The target is an ArsR family transcriptional regulator, a member of a group of DNA-binding proteins widespread in bacteria.

Target sequence: MERDGDAVTPLESRTRSRVLHLVSTDGPITAAELGRELDLTPAAVRRHLDALVEQGAITEHEPVGARRGRGRPARAYVVAAAGHRALETDYDALAVDVLRFLKEQVGSGAVSEFARERIAALEERYAARLAEAGDDPSARTEALVTALTEDGFAATARPVGAGGLTGVQLCQGHCPVQQVAAEFPAFCEAETDAFSRLLGVHVQRLATLAGGHHVCTTFIPTAELARKPRVGSGVDQETDHITEGFSS

The starting binder is a 93-residue minibinder: MSEKLREHLEDIAEYAREVAEEYDGAIRKQALSLLSFVENYLRTGDPSKGEDVYRSIRRDLMKANPEDKLVLGEIASYLKGAIENIEVDRARQ

Predicted complex (target, then binder):
């Protein structure tokens, strides 16, 4: 069974799978972070990272607008094409088959409605999380990043913009439903819409894993010009308690 | 229209003019489209072209290089802001 050139021990195989899984759920992630998670030295983790890079399962990631700083930033890793395929299960393929059947039998509108309903459950959980962060846009964005990362999207965020406009670029290094989203764009669209509602600004999806990019990226504007109108302001609601009920 | 909405739309128009002066190509085209939508609403109260303009911005955004995607994204975000604030203002009338 053991051939030196192509064999891994069962322990090495399990460890490499754990590394790939953590990169998929927590990436972009560094060797040091992986070492802490797996209780391994960075050197031991790097051996598995090198093997996964050679196999095409992961790749190095340098975020757009990387911080200026002293020294070289630690390399971070994200899942690449072969790693996405290795993380797929028979359930992913079955889910796509079911959604194709729904589309063919009922129509693409039904798939879109399902996507919105599924994302609405995620949005509800995230809304509770962001409410704990308060009204500060930066704190709310940080809460969203944390919630996404806990759900396996491997989220990070960075300041971007120039001149009188500023914003944040959200990156998601993994998508748990990438195969579904690749065939049914309604899922990424519903997610994007949920981000806008949660953050109270009109975000813009710039790139998706489903569309063949290395990460999902979303622009989150911080300027007042992109802010969504508040729903049901307390003063307005009390002022118009009878007249706003008239259909118009 | 409320004074707050008018001021908001005028701020968007100023942004759009500055972008159109600074950039060429698809960015300039879409900044001018945003400007035209806002100016038309201020003059006529007609919001009907908003979704067509938004779709056009998105098409250019999806084809753009990463740096241009950010600027086209800002234009798209401000158009959506205009559209939704118009909708809210009209609902309160």
């Amino acid at each position: 069974m053991e051939r030196d050139g192509d064999a891994v021990t069962p322990l090495e195989s399990r460890t490499r799978s754990r590394v790939l899984h953590l990169v998929s759920t927590d990436g972009p992630i560094t060797a040091a972070e992986l070492g802490r998670e797996l209780d391994l030295t960075p050197a031991a983790v790097r051996r598995h990272l090198d093997a996964l890079v050679e196999q095409g399962a992961i790749t190095e990631h340098e975020p757009v607008g990387a911080r200026r700083g002293r020294g070289r930033p630690a390399r971070a890793y994200v899942v690449a094409a072969a790693g996405h395929r290795a993380l797929e299960t028979d359930y992913d393929a079955l889910a796509v088959d079911v959604l194709r059947f729904l589309k063919e039998q009922v129509g693409s509108g039904a798939v879109s409605e399902f996507a919105r309903e599924r994302i609405a459950a995620l949005e509800e959980r995230y809304a509770a999380r962001l409410a704990e962060a308060g009204d500060d846009p930066s704190a709310r964005t940080e809460a969203l990043v944390t919630a996404l990362t806990e759900d396996g999207f491997a989220a990070t965020a960075r300041p971007v913009g120039a001149g009188g406009l500023t914003g944040v670029q959200l990156c998601q290094g993994h998508c748990p439903v990438q195969q579904v989203a690749a065939e049914f764009p309604a899922f990424c669209e519903a997610e994007t819409d949920a981000f806008s509602r949660l953050l109270g600004v009109h975000v813009q999806r710039l790139a998706t894993l489903a569309g063949g990019h290395h990460v999902c990226t979303t622009f989150i504007p911080t300027a007042e010009l992109a802010r969504k109108p508040r729903v049901g302001s307390g003063v307005d609601q009390e002022t118009d308690h009878i007249t706003e009920g008239f259909s118009s | 229209m409320s004074e707050k909405l008018r001021e908001h739309l005028e701020d968007i128009a100023e942004y759009a003019r500055e972008v159109a002066e600074e950039y060429d190509g698809a960015i300039r085209k879409q900044a001018l489209s945003l400007l035209s939508f806002v100016e038309n609403y201020l003059r006529t109260g007609d919001p009907s072209k908003g979704e067509d303009v938004y779709r056009s911005i998105r098409r250019d955004l999806m084809k753009a290089n990463p740096e241009d995607k950010l600027v086209l994204g800002e234009i798209a975000s401000y158009l959506k802001g205009a559209i939704e604030n118009i909708e809210v203002d009209r609902a309160r009338q």

The site lies toward the target's C-terminus. It comprises strand residues, including V160, T166, Q204, R205, L206 and F219, the helical residues L225 and A226, and loop residues such as H202, K228 and P229. All structures and binding effects described here are computed predictions, not experimental measurements.

In the starting design, binder helix 4 supplies most of the interface, running from K69 and L70, against target L206, to E84 and V88, against target P229. Helix 3 presents Y54, R58 and L61 to the target strand from Q204 to L206, and helix 1 rests H8 and I12 on target L225. Each mutant is made from, and compared with, the best design so far, termed the working design.

The K69Y/A76L mutant's engagement with the target is predicted to fade sharply. Binder K69 originally lies against target L206 and hydrogen-bonds to its backbone, while binder A76 touches target Q204. The mutant cannot be placed reliably on the target. Loss of the hydrogen bond or crowding by the larger leucine could be responsible, but the two are not separated.

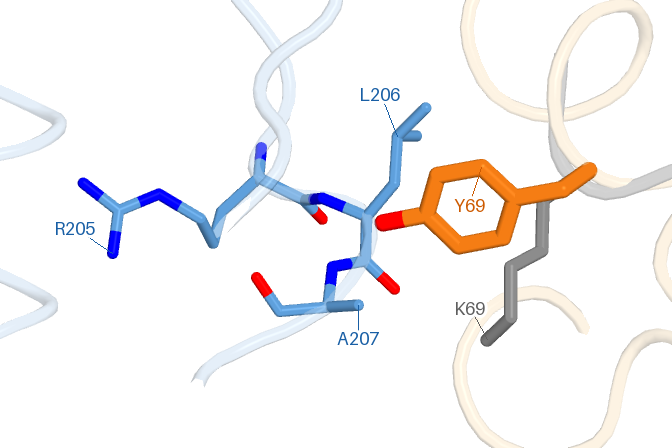
Binder K69Y near target R205, L206 and A207, with the mutant superimposed on the earlier pose, the old side chain in gray, the new one in orange and target residues in blue. Each close-up shows one of several predicted models, with close polar atoms joined by dashes; the text follows the consensus of the predictions, so the two can differ.

Here G81A is examined, and predicted binding is enhanced by it. Binder G81, in helix 4, only grazes target H202 and L225, whereas alanine settles against target A226. The added methyl group plausibly fills a small gap, and alanine also favors a helix more than glycine does. G81A is carried forward into the working design.

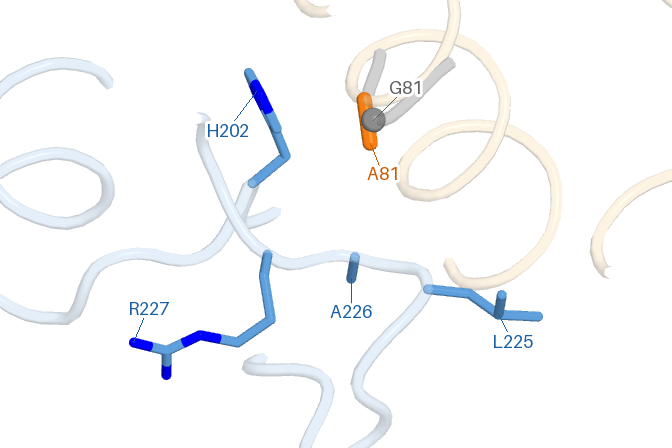
Binder G81A with target H202, L225, A226 and R227.

If Y54F and A81F are introduced, binding is expected to weaken greatly. Binder Y54 both contacts and hydrogen-bonds to target Q204, and phenylalanine lacks the hydroxyl needed for that bond. At binder position 81, a bulky ring is added where a methyl group meets target A226. No dependable bound arrangement emerges, so either substitution could account for the decline, and neither is kept.

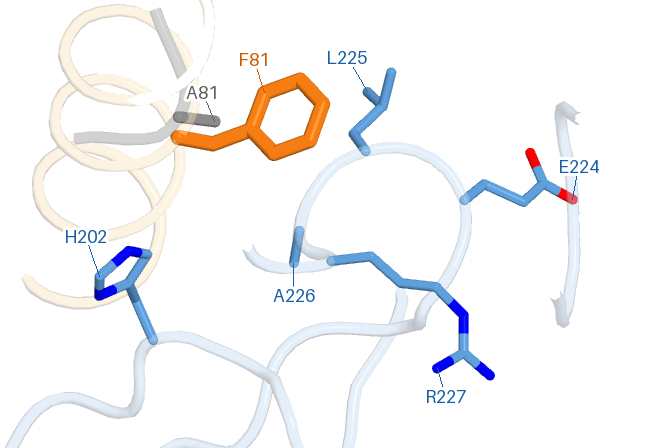
Binder A81F with target H202 and E224 through R227.

In the model, H8Q with D11W makes the binder engage the target far worse. In the working design, binder H8 leans on target L225 and hydrogen-bonds to its backbone. Glutamine retains the bond but not the packing, while tryptophan packs against L225 where binder D11 hardly reached it. The binder also moves, suggesting that this pair in helix 1 disturbs the fit despite the new contact. Both are discarded.

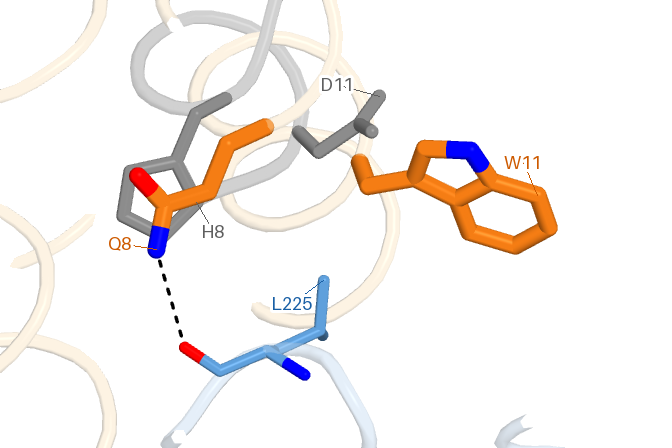
Binder H8Q and D11W beside target L225.

For the L61V/A81Y mutant, computed engagement falls steeply. Binder V61 still contacts target L206, and Y81 still contacts target A226, but the binder is displaced. Binder H8 loses its hydrogen bond to target L225, I12 loses contact with the same leucine, and E84 loses its salt bridge to target K228. The tyrosine may act as a wedge, although a contribution from the shorter valine cannot be excluded. The working design is unchanged.

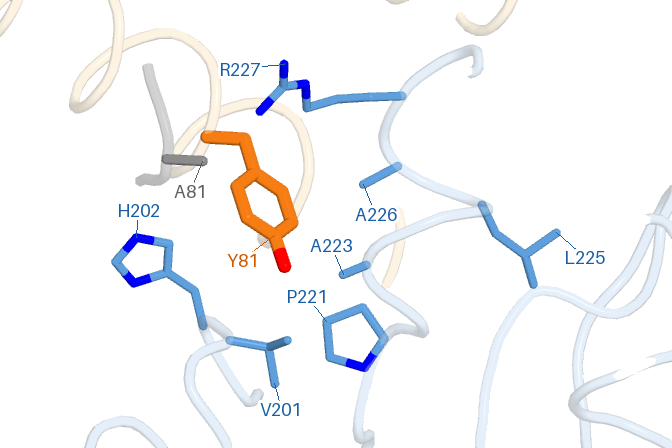
Binder A81Y among target H202, P221, A223, L225 and A226.

S77Q is examined next, and predicted binding is greatly diminished by it. Binder S77, midway along the contact face of helix 4, sits against target H202 and hydrogen-bonds to its backbone. With glutamine, the complex is no longer modelled with confidence. A short hydroxyl side chain appears to suit this close approach, where a longer amide may not fit despite being polar. Serine is retained.

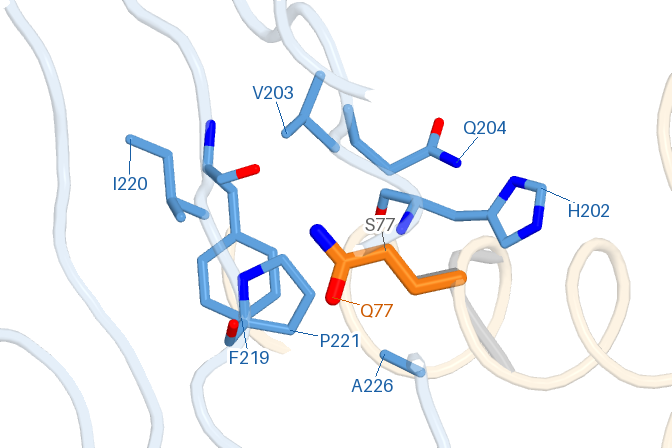
Binder S77Q, superimposed on the earlier pose, with target H202, V203, Q204, F219 and P221.

If G73T is introduced, binding is expected to become much weaker. Binder G73, in helix 4, makes only marginal contact with target Q204 and F219, and the threonine mutant has no well-defined placement. Threonine branches close to the backbone, so it may be too wide for this space, and it is also a relatively poor helix former. The substitution is not adopted.

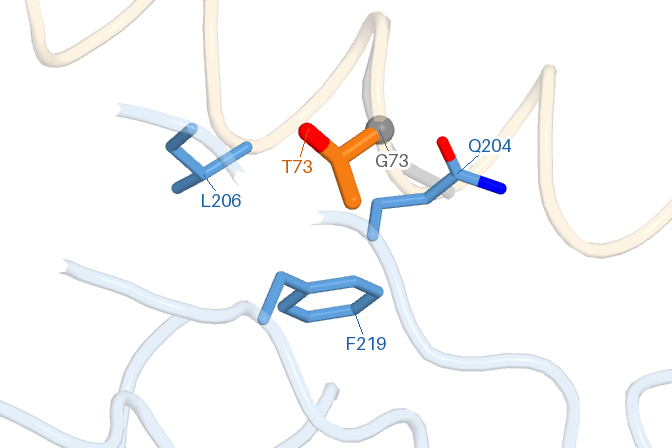
Binder G73T, superimposed on the earlier pose, with target Q204, L206 and F219.

Together, M62F and E74F are predicted to make the design bind worse. Binder position 62 stays at the fringe of the interface near target L206. Binder F74 keeps the glutamate's contacts with target T166 and F219 and adds L165. As the pose changes, binder D11, Y15 and L70 gain contacts with target L225, L165 and F219, respectively. These gains do not explain the decline, and the pair is set aside.

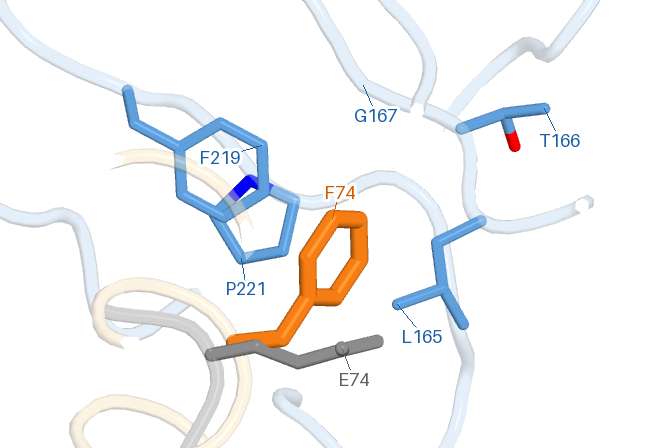
Binder E74F with target L165, T166, F219 and P221.

The G73A/E74F mutant's predicted engagement remains about steady. Binder A73 packs against target Q204 and F219, which glycine scarcely reached, and F74 again meets target L165, T166 and F219. The binder repositions, bringing D11 onto target L225 and L70 onto target G161 and F219. Alanine thus seems to be tolerated at position 73, but the broader contact yields no clear benefit. The working design still carries only G81A.

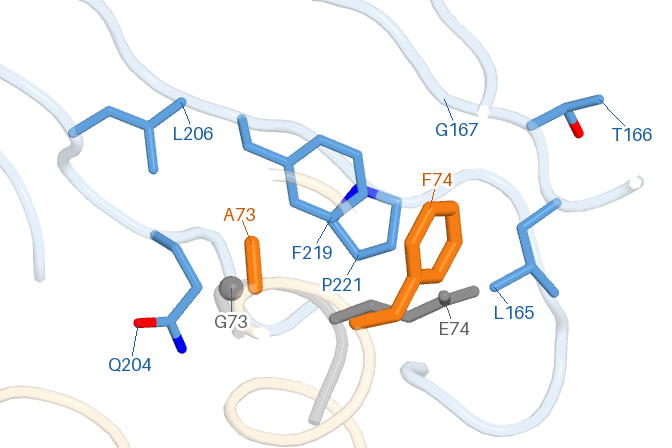
Binder G73A and E74F with target L165, T166, Q204, L206 and F219.

Here R58E is combined with R92I, and modelled binding is strongly diminished. Binder R58 hydrogen-bonds to target Q204 and to the backbone of R205, whereas binder R92 merely brushes target V231. Neither replacement maintains a contact. Glutamate cannot donate hydrogen bonds as arginine does, which makes R58E the more probable cause, though it is not tested alone. Both arginines stay.

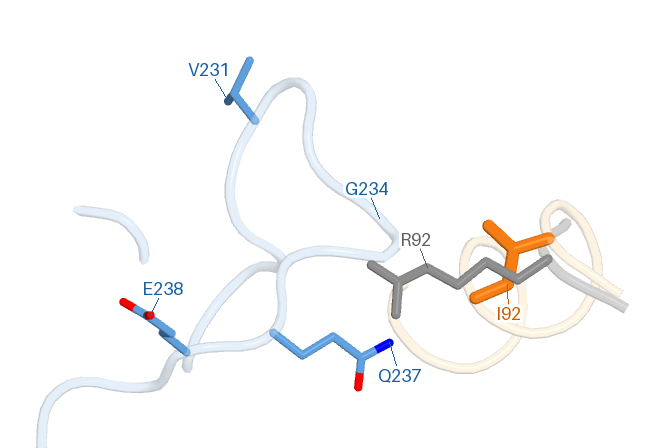
Binder R92I with target V231, G234, Q237 and E238.

If R58K is introduced, binding is predicted to weaken. Lysine preserves the hydrogen bond to target Q204 but not the one to the R205 backbone. In the altered pose, binder Y54 no longer packs against target Q204, although binder S77 gains contact with target P221. Positive charge alone appears insufficient, probably because arginine's branched guanidinium group can bridge neighboring acceptors more readily than a single amine. R58 is kept.

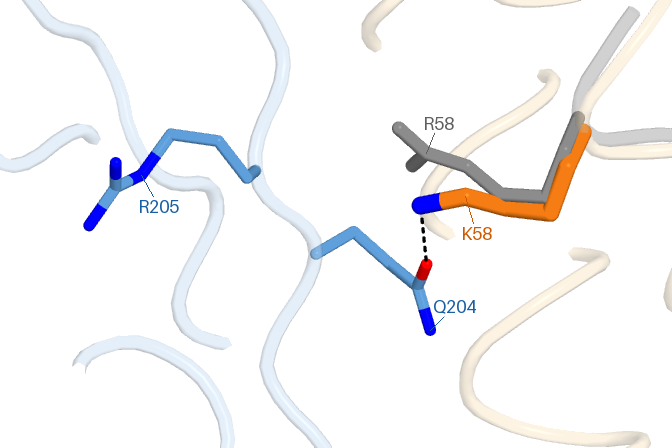
Binder R58K beside target Q204 and R205.

According to the model, D11V makes the design bind much as before. Valine packs against target L225, which binder D11 touches only lightly. A nonpolar side chain is a reasonable partner for leucine, but this contact may be too peripheral to matter. The substitution is not carried forward.

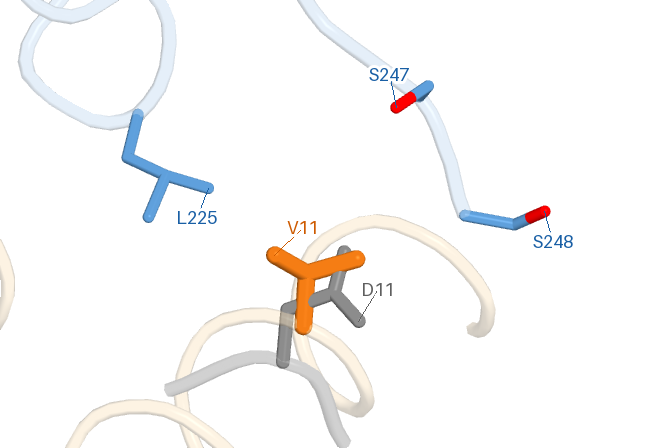
Binder D11V with target L225, S247 and S248.

The K69V/A81M mutant's engagement is expected to fade markedly. Valine cannot reproduce the side-chain hydrogen bond from binder K69 to the backbone of target L206, and methionine needs much more room than binder A81 beside target A226. The mutant's position on the target is uncertain, so these remain possible explanations only. Neither substitution is retained.

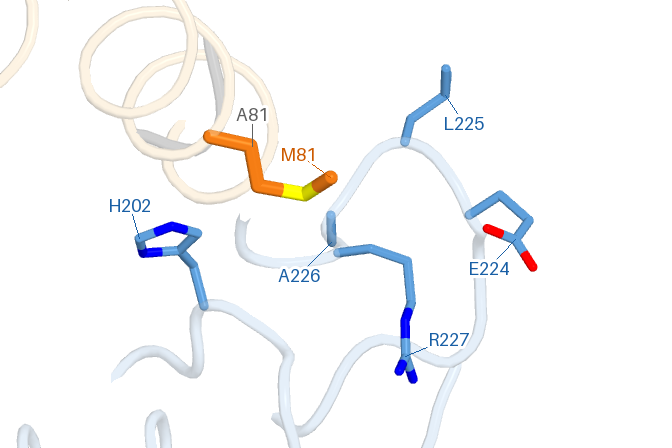
Binder A81M, superimposed on the earlier pose, with target H202 and E224 through R227.

G73A is now examined with E74I, and predicted binding is enhanced by the pair. Binder A73 again closes onto target Q204 and F219, while I74 takes over the glutamate's contacts with target T166 and F219. The pose adjusts, and binder L70 also reaches F219, giving that ring a nonpolar set of neighbors. This mutant differs from G73A/E74F only at position 74, so isoleucine is favored over phenylalanine in this background, perhaps because it is more compact. The contribution of G73A itself is not isolated. Both substitutions join G81A in the working design.

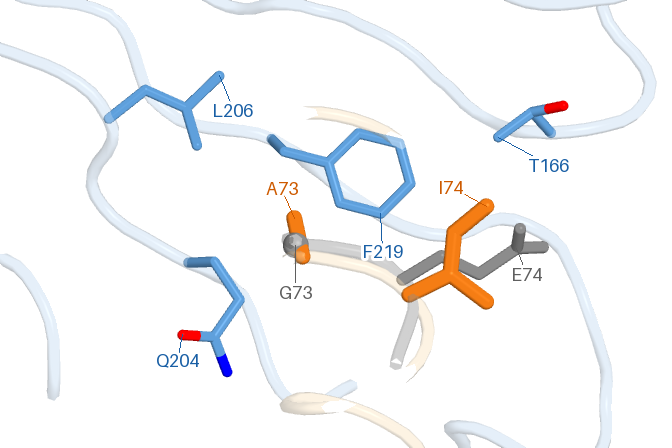
Binder G73A and E74I with target T166, Q204, L206 and F219.

If A76K and E84F are introduced, binding is predicted to weaken severely. Binder E84 hydrogen-bonds to target H202, forms a salt bridge with K228 and lies against P229, whereas F84 holds no persistent contact. Binder K76 touches target Q204 as alanine did, but binder Y54 and R58 lose their hydrogen bonds to it, and L70 leaves target F219. The shifted binder instead brings Y15 to target G164, and V19 and Y23 to target A162. Crowding around Q204 and loss of the acidic anchor may both contribute. The pair is rejected.

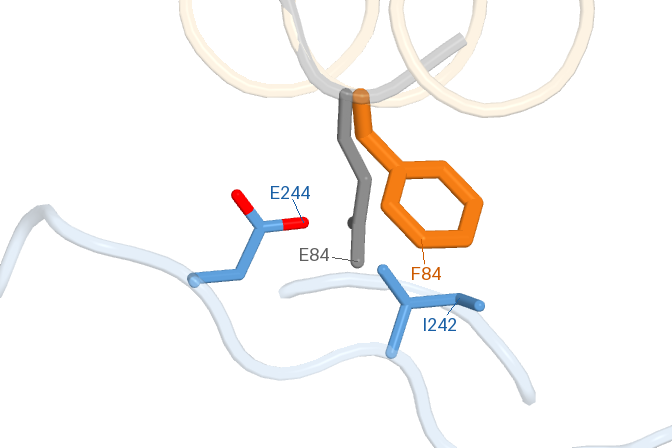
Binder E84F with target I242 and E244, with the earlier binder superimposed on the new pose.

The best design overall carries G73A, E74I and G81A. It is predicted to bind far better than the starting design, and its interface is modelled with confidence.

Final sequence: MSEKLREHLEDIAEYAREVAEEYDGAIRKQALSLLSFVENYLRTGDPSKGEDVYRSIRRDLMKANPEDKLVLAIIASYLKAAIENIEVDRARQ

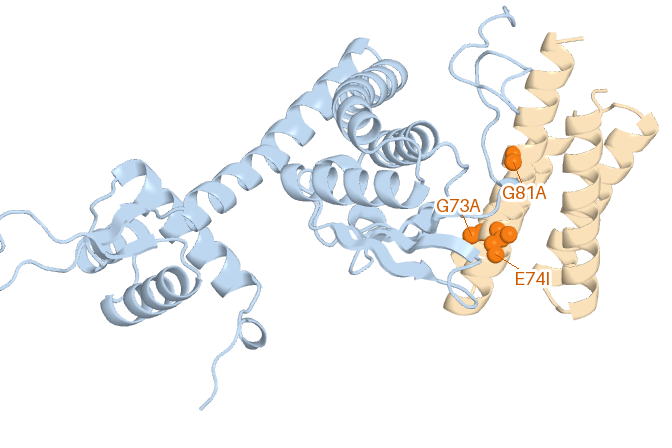
The whole final complex, with the target in pale blue, the binder in pale orange and the side chains introduced by G73A, E74I and G81A as orange spheres.

The predictions favor a binder whose helix 4 lies close against this target, with small side chains along its contact face: A73 against target Q204 and F219, A76 against Q204, S77 at the H202 backbone and A81 against A226. Medium-sized aliphatic residues, binder L70 and I74, suit the patch formed by target V160, T166 and F219. Binder H8, I12 and Y78 cover target L225, and L61 covers target L206. The favored polar arrangement has binder Y54 and R58 hydrogen-bonding to target Q204, with the arginine also reaching the R205 backbone, and an acidic residue at binder position 84 pairing with target H202 and K228.

The predictions argue most directly against threonine at binder position 73, glutamine at 77 and lysine at 58. Large residues at 76 or 81, and replacement of H8, Y54, K69 or E84, also look unfavorable, although that evidence comes only from paired substitutions. Extra hydrophobic contact at position 11, or an aromatic ring at 74, brings no predicted gain in the mutants examined. Modelled binding to this target is best served by compact nonpolar side chains that fill small gaps while preserving the polar contacts with target H202, Q204, R205 and K228.